Editing a nanobody against a Streptomyces integrase

Target, a Streptomyces integrase or possibly one domain of it: MRFHPFPDDLVTAQRSWTATYEELAHPHATSTTLLRRRLLRLSVQLHFHPYWAHPRPAAGRAELRQLVREQRASRGRTA

Starting nanobody (VHH): EVQLVESGGGLVQAGGSLRLSCVASGITAPSEFMAWYRQPPGNERDWVATIYKTRTRYADSVKGRFTVSRDNAKNTLYLQMNSLEPEDTATYYCWDLKHLIWGQGTLVTVSS

Predicted starting complex, target first:
Amino acid sequence: MRFHPFPDDLVTAQRSWTATYEELAHPHATSTTLLRRRLLRLSVQLHFHPYWAHPRPAAGRAELRQLVREQRASRGRTA
Amino acid sequence: EVQLVESGGGLVQAGGSLRLSCVASGITAPSEFMAWYRQPPGNERDWVATIYKTRTRYADSVKGRFTVSRDNAKNTLYLQMNSLEPEDTATYYCWDLKHLIWGQGTLVTVSS
């Protein structure tokens, strides 16, 4: 398990956002209206999450994106 | 289909101000969720500011210096940049979440 200061719901939202964005980027994406609504909901959650209201959060938005990127790379190594 | 055109970039001395504009062209209004990003030379595109309806958020590096706003009647998103620093030098991009589009970017160069 990797150690991080982020609440679980924030990490889940970032992971889901990335997956939804990638799904929308595919040339043959279907149900794009539903995916766009999901992306909006996740984007609002990510940008306006209460975690960011703390004056000096333990880790920032770049660290959150990097954490999720590393988790995805870890899964990708299991070909 | 909506296209975004940024303008207002240029060369400015440290401590100066610039106002960037992002005009949506086409037949649809910009989305409720829009953002400004910037790409410093040789670096990744970094988040700067977001507006969702009337709510705003800013990257820590620009809080108190930059203000995002919009004029829905003109389909225009603004970024007011005050107290500019050399570290603010970047190409600034407008992002429209609904249409998943970026503008072409406008270059801001802040000299010391």
């Amino acid at each position: 398990m990797r150690f991080h200061p982020f609440p679980d719901d924030l990490v889940t939202a970032q992971r889901s956002w990335t997956a939804t964005y990638e799904e929308l980027a595919h040339p043959h994406a279907t149900s794009t209206t539903l995916l766009r609504r999901r992306l909006l909901r996740l984007s609002v959650q990510l940008h306006f999450h209460p975690y960011w209201a703390h004056p000096r959060p333990a880790a920032g938005r770049a660290e959150l994106r990097q954490l999720v990127r590393e988790q995805r790379a870890s899964r990708g190594r299991t070909a | 289909e909506v296209q975004l055109v940024e303008s207002g970039g240029g060369l400015v001395q440290a401590g100066g101000s610039l106002r960037l504009s992002c005009v949506a062209s086409g037949i649809t209004a910009p989305s409720e969720f829009m953002a400004w990003y910037r790409q410093p030379p040789g670096n990744e595109r970094d988040w700067v500011a977001t507006i969702y309806k009337t709510r705003t958020r800013y990257a820590d590096s620009v809080k108190g210096r930059f203000t995002v706003s919009r004029d829905n009647a003109k389909n225009t998103l603004y970024l007011q940049m005050n107290s500019l620093e050399p570290e603010d030098t970047a190409t600034y991009y407008c992002w429209d979440l609904k249409h998943l589009i970026w503008g072409q970017g406008t270059l801001v160069t802040v000299s010391s």

Every structure and binding effect described here was a computational prediction, not a measurement. Numbering runs sequentially along each chain, without an antibody scheme.

The site was helical. The nanobody's CDR1 residue F33 lay against target L40, S43, V44 and H47, and framework W47 met target H47 and R61. CDR2 gathered around target F48, while CDR3 reached target Y21, R36, L39 and L40. Each round edited the incumbent, the best nanobody so far, and was compared with it.

1. Y52E, R57L and L100I sharply decreased predicted affinity. Y52 had covered target L40, V44 and F48, R57 had touched F48, and L100 had met target Y21. The variant could not be placed reliably, so its contacts were unknown, but glutamate probably suited that nonpolar patch poorly.

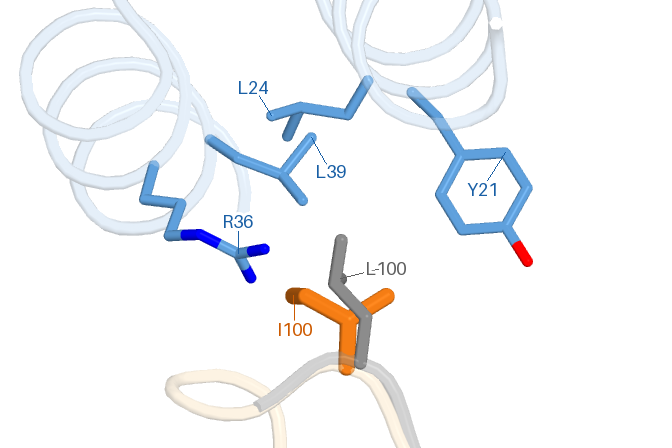
L100I near target Y21, L24, R36 and L39, overlaid on the earlier pose, with the old side chain gray, the new orange and the target blue. Throughout, dashed lines are the polar contacts of just the one model drawn; the text follows the consensus of the predictions, so the two can differ.

2. T56Y, R57Y and W95Y were predicted to be strongly deleterious. T56 had only grazed target F48, beside R57, and W95 had brushed target Y21. No dependable pose emerged. Two adjacent tyrosines may have crowded CDR2.

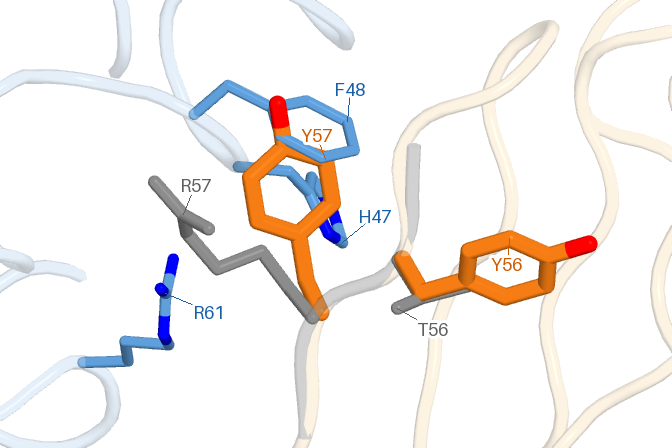
R57Y and T56Y near target H47, F48 and R61, overlaid on the earlier pose.

3. With R55I, R57I and L97Y, predicted affinity fell steeply. Both arginines had rested on target F48, and L97 on target L39 and L40. The new arrangement was uncertain, though tyrosine may have been too bulky beside those leucines.

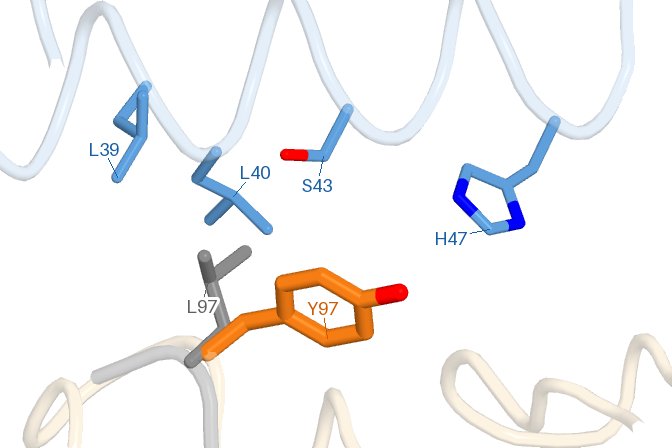
L97Y near target L39, L40, S43 and H47, overlaid on the earlier pose.

4. F33H, T56V and L100D decreased predicted affinity and left the pose unresolved. Histidine made the central ring at 33 more polar, and aspartate put a charge where leucine had met target Y21. Either could have weakened nonpolar packing.

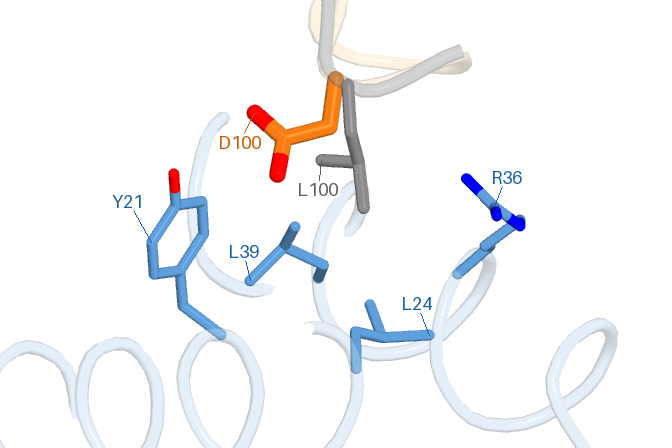
L100D near target Y21, L24, R36 and L39, overlaid on the earlier pose.

5. T50R, T56L and K98R were predicted to be highly deleterious. T50 had hydrogen-bonded to target H47 and touched F48, while K98's backbone had bonded to target R36. No trustworthy complex resulted, perhaps because a long arginine could not fit in threonine's place.

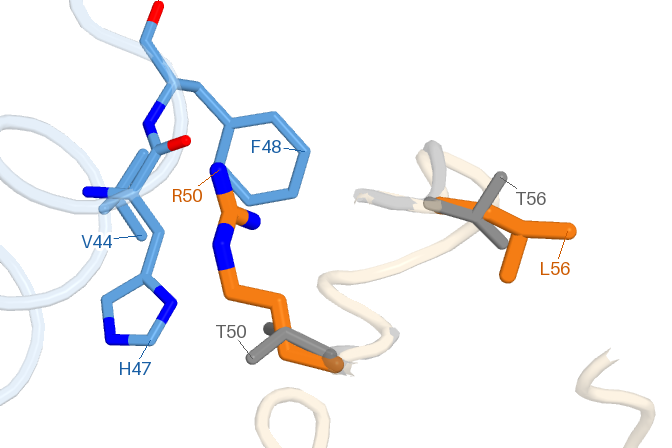
T50R and T56L near target V44, H47 and F48, overlaid on the earlier pose.

6. R57L, K98Y and L100F greatly increased predicted affinity. L57 added target H47 to its F48 contact. Y98 kept the backbone bond to target R36 and also packed against it. F100 spread beyond target Y21 to L24, A25 and L39, plausibly filling a hydrophobic patch better than leucine had.

In the framework, E44 and D46 gained salt bridges to target R69 and R65, respectively, and W102 hydrogen-bonded to target Y21. T50 lost target F48, and Y52 lost target L40. No single edit could be credited, and all three passed into the new incumbent.

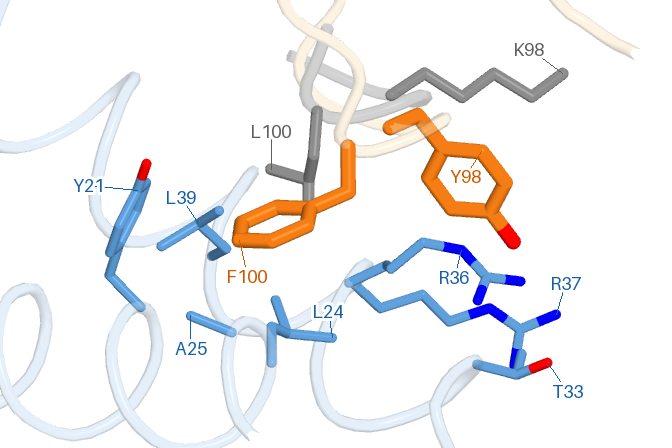
L100F and K98Y with target Y21, L24, A25, T33, R36, R37 and L39.

7. T50V, L57R and Y98H were predicted to be neutral, so the incumbent stayed. V50 gave up the hydrogen bond to target H47 but gained F48. R57 lost target H47 and brought a like charge near target R61, while H98 kept only the backbone bond to target R36. Y52 regained target L40, and W47 lost a hydrogen bond to target H47. Gains may have offset losses.

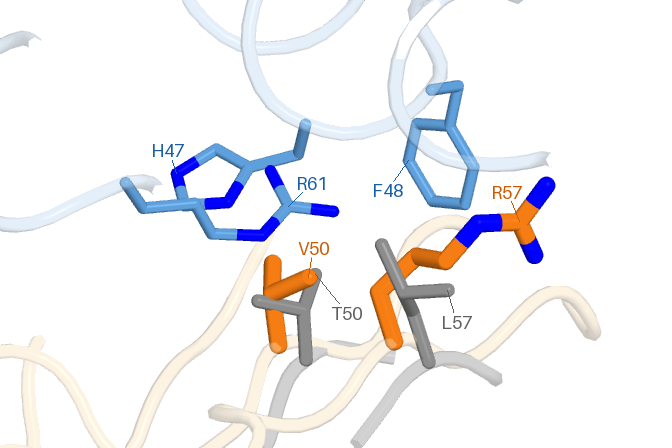
L57R and T50V with target H47, F48 and R61.

8. A large decrease in predicted affinity followed T50S, L97G and Y98W. The new contacts could not be established. Glycine removed the side chain that had met target L39 and L40 and may have loosened CDR3, while tryptophan added bulk near target R36.

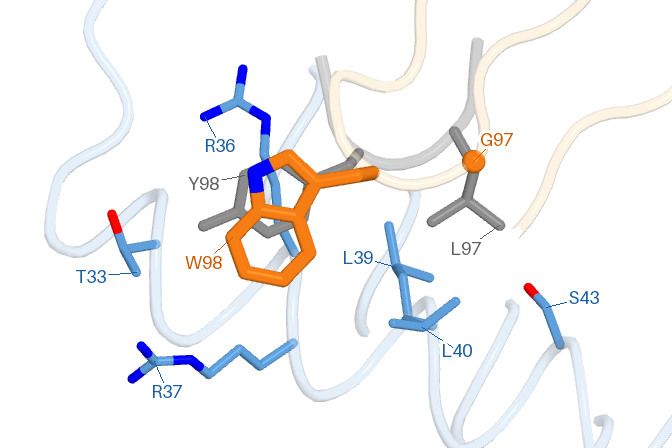
Y98W and L97G with target T33, R36, R37, L39, L40 and S43.

9. Y52L, R55L and Y98D were predicted to be severely deleterious, with no clear pose. They removed the rings that had lain on target V44 and F48 (Y52) and on target R36 (Y98). Aspartate might seem a natural partner for arginine, but this combination showed no benefit from it.

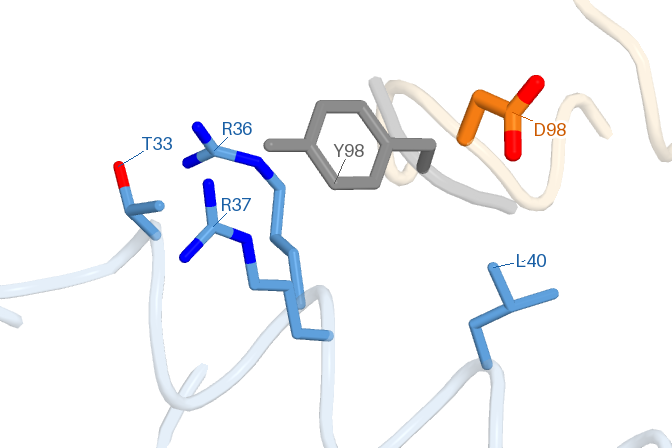
Y98D near target T33, R36, R37 and L40, overlaid on the earlier pose.

10. R55L, L97V and H99V were predicted to be beneficial. L55 kept the contact with target F48, now without a charge. V97 held target L39 and L40 and added S43, while V99 grazed target R36 where histidine had made no steady contact. Y98 gained target R37, although W47 lost its hydrogen bond to target H47. The smaller valine at 97 may have let CDR3 settle closer. All three edits were carried forward.

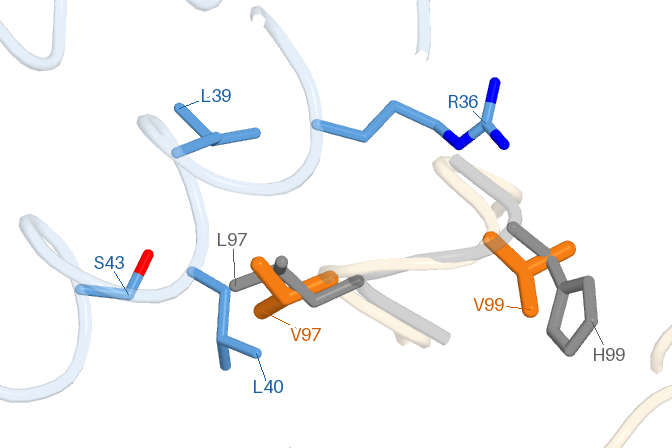
L97V and H99V with target R36, L39, L40 and S43.

11. E32L, T50N and Y98D cut predicted affinity substantially. E32 had only skimmed target L40, whereas T50 had bonded to target H47 and Y98 had lain against target R36 and R37. The pose was indeterminate, but Y98D's second appearance in a losing variant suggested that charge could not replace the ring.

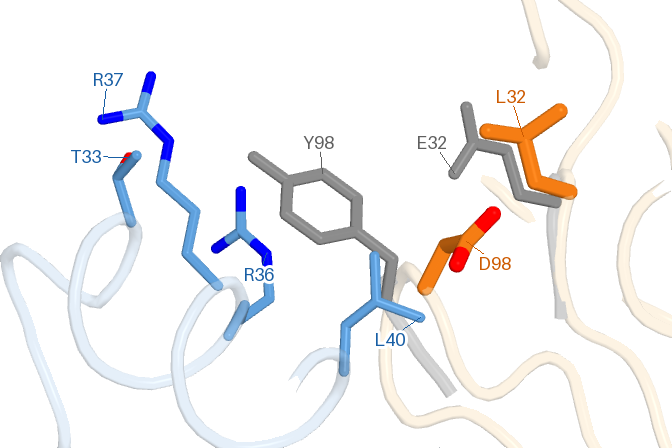
Y98D and E32L near target T33, R36, R37 and L40, overlaid on the earlier pose.

12. For F33L, L57R and F100Y, the prediction was strongly deleterious, and no reliable contacts emerged. L57R had been tolerated in round 7, which cast suspicion on the other edits. Leucine may have underfilled the space against target L40 to H47, or tyrosine's hydroxyl may have clashed near target L24 and A25.

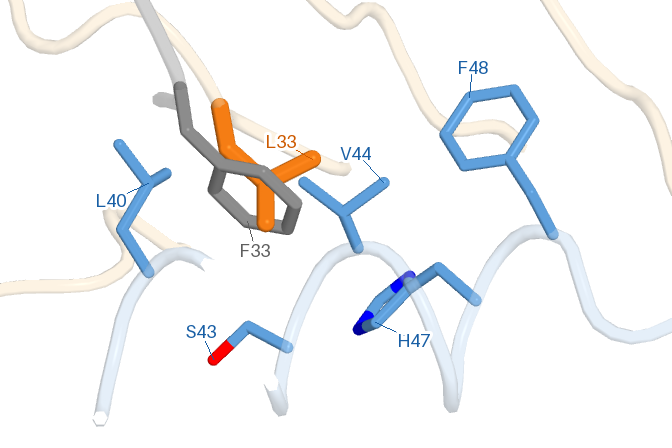
F33L with target L40, S43, V44, H47 and F48.

13. Predicted affinity dropped sharply with F33Y, Y52K and V97I, and the complex was poorly defined. Lysine replaced the ring on target V44 and F48 with a flexible, charged chain. The other edits slightly enlarged side chains that had both met target L40 and S43, where room may have been limited.

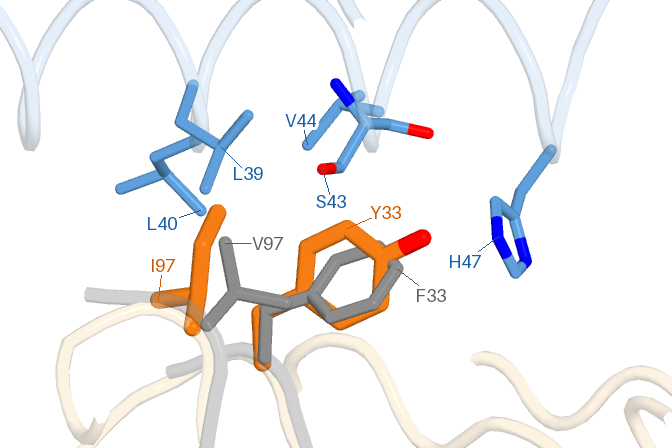
F33Y and V97I near target L39, L40, S43, V44 and H47, overlaid on the earlier pose.

14. Y52N, Y98W and V99L were predicted to be markedly deleterious. Asparagine was probably too small and polar to cover target V44 and F48, and the other edits added bulk near target R36. Without a settled pose, the cause remained open.

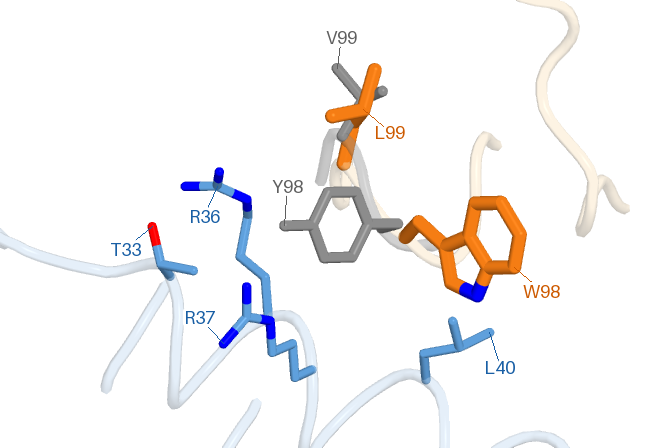
Y98W and V99L near target T33, R36, R37 and L40, overlaid on the earlier pose.

15. F33N, V97I and F100V brought a large predicted loss of affinity and no credible placement. Both phenylalanines had made broad contacts, F33 along target L40 to H47 and F100 around target Y21. Their shorter replacements probably could not span those surfaces.

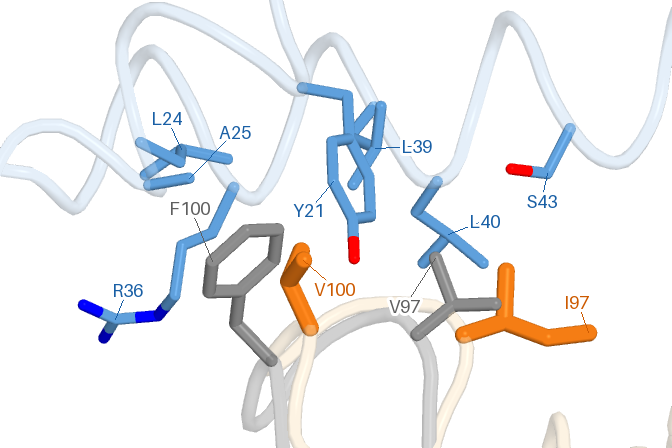
F100V and V97I near target Y21, L24, A25, R36, L39, L40 and S43, overlaid on the earlier pose.

16. L55R, L57R and F100L, all returns to starting residues, greatly decreased predicted affinity. Both arginines still touched target F48, but R57 lost H47 and approached the like-charged target R61. L100 kept target Y21 and L24 and gained R36, but lost A25 and L39. W95 lost target Y21 and V97 lost target S43, although T50 regained target F48. Thinner CDR3 packing, perhaps with charge repulsion, was a plausible cause.

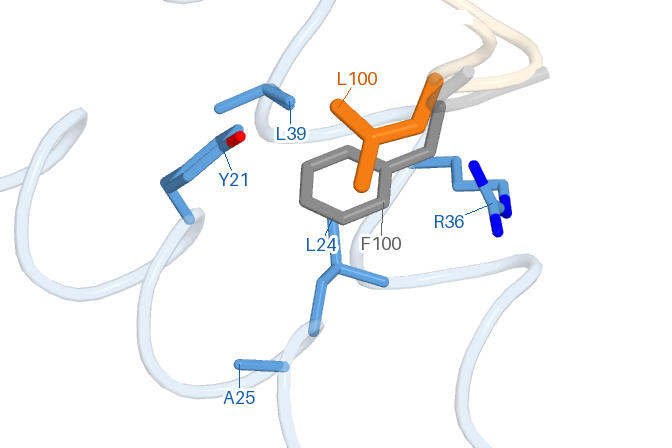
F100L with target Y21, L24, A25, R36 and L39.

17. F33T, L57W and V99K were predicted to be very deleterious, and the pose stayed in doubt. Threonine removed the central ring, tryptophan may have crowded target H47 and F48, and lysine could have been repelled by target R36.

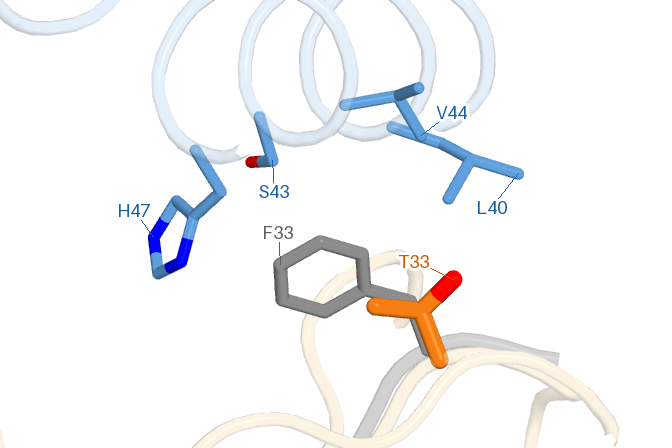
F33T near target L40, S43, V44 and H47, overlaid on the earlier pose.

18. L55R, Y98R and F100V lowered predicted affinity steeply. No firm contacts could be assigned. Arginine at 98 would have faced target R36 and R37, and valine at 100 probably left much of the patch around target Y21 uncovered.

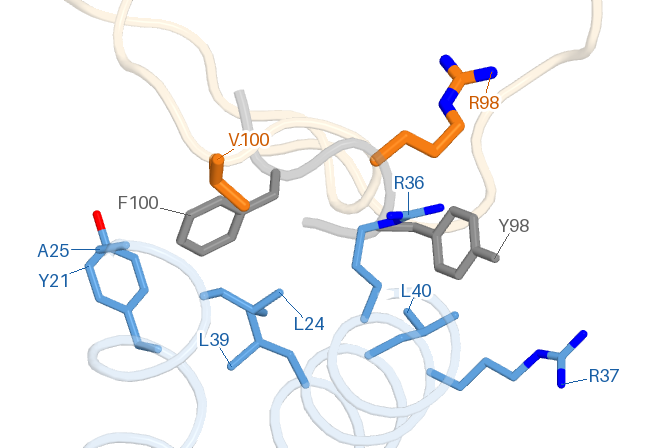
F100V and Y98R near target Y21, L24, A25, R36, R37, L39 and L40, overlaid on the earlier pose.

The best design came from round 10 and carried R55L, R57L, L97V, K98Y, H99V and L100F. Its predicted affinity was far above that of the starting nanobody, and its interface was modelled with moderate confidence.

Final nanobody: EVQLVESGGGLVQAGGSLRLSCVASGITAPSEFMAWYRQPPGNERDWVATIYKTLTLYADSVKGRFTVSRDNAKNTLYLQMNSLEPEDTATYYCWDVYVFIWGQGTLVTVSS

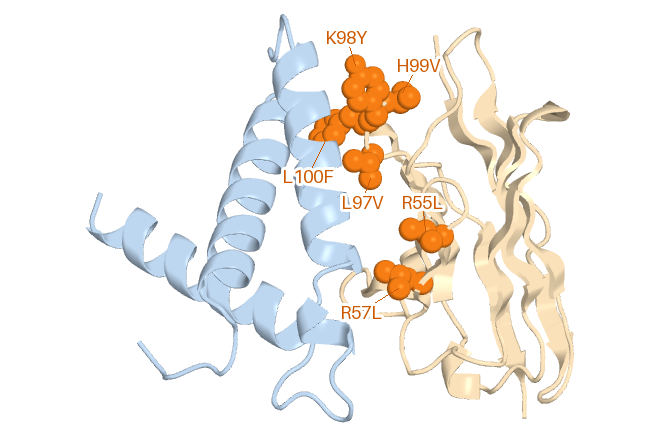
The whole final complex, with the target pale blue, the nanobody pale orange and side chains that differ from the start as orange spheres.

Although edits were never tested singly, the predictions favored three aromatic anchors on the nanobody: F33 against target L40, S43, V44 and H47, Y52 against target V44 and F48, and F100 against target Y21, L24, A25 and L39. Around these, they favored leucines at 55 and 57 by target F48, a compact valine at 97 by target L39 and L40, and tyrosine at 98 along target R36 and R37. A small residue suited position 50, whose hydrogen bond to target H47 appeared dispensable. In the framework, W47 and W102 met target H47 and Y21, while acidic E44 and D46 paired with target R69 and R65.

The predictions argued against replacing the anchors, even with similar side chains, and against glycine or tyrosine at 97, tryptophan or a charged residue at 98, and added bulk in CDR2.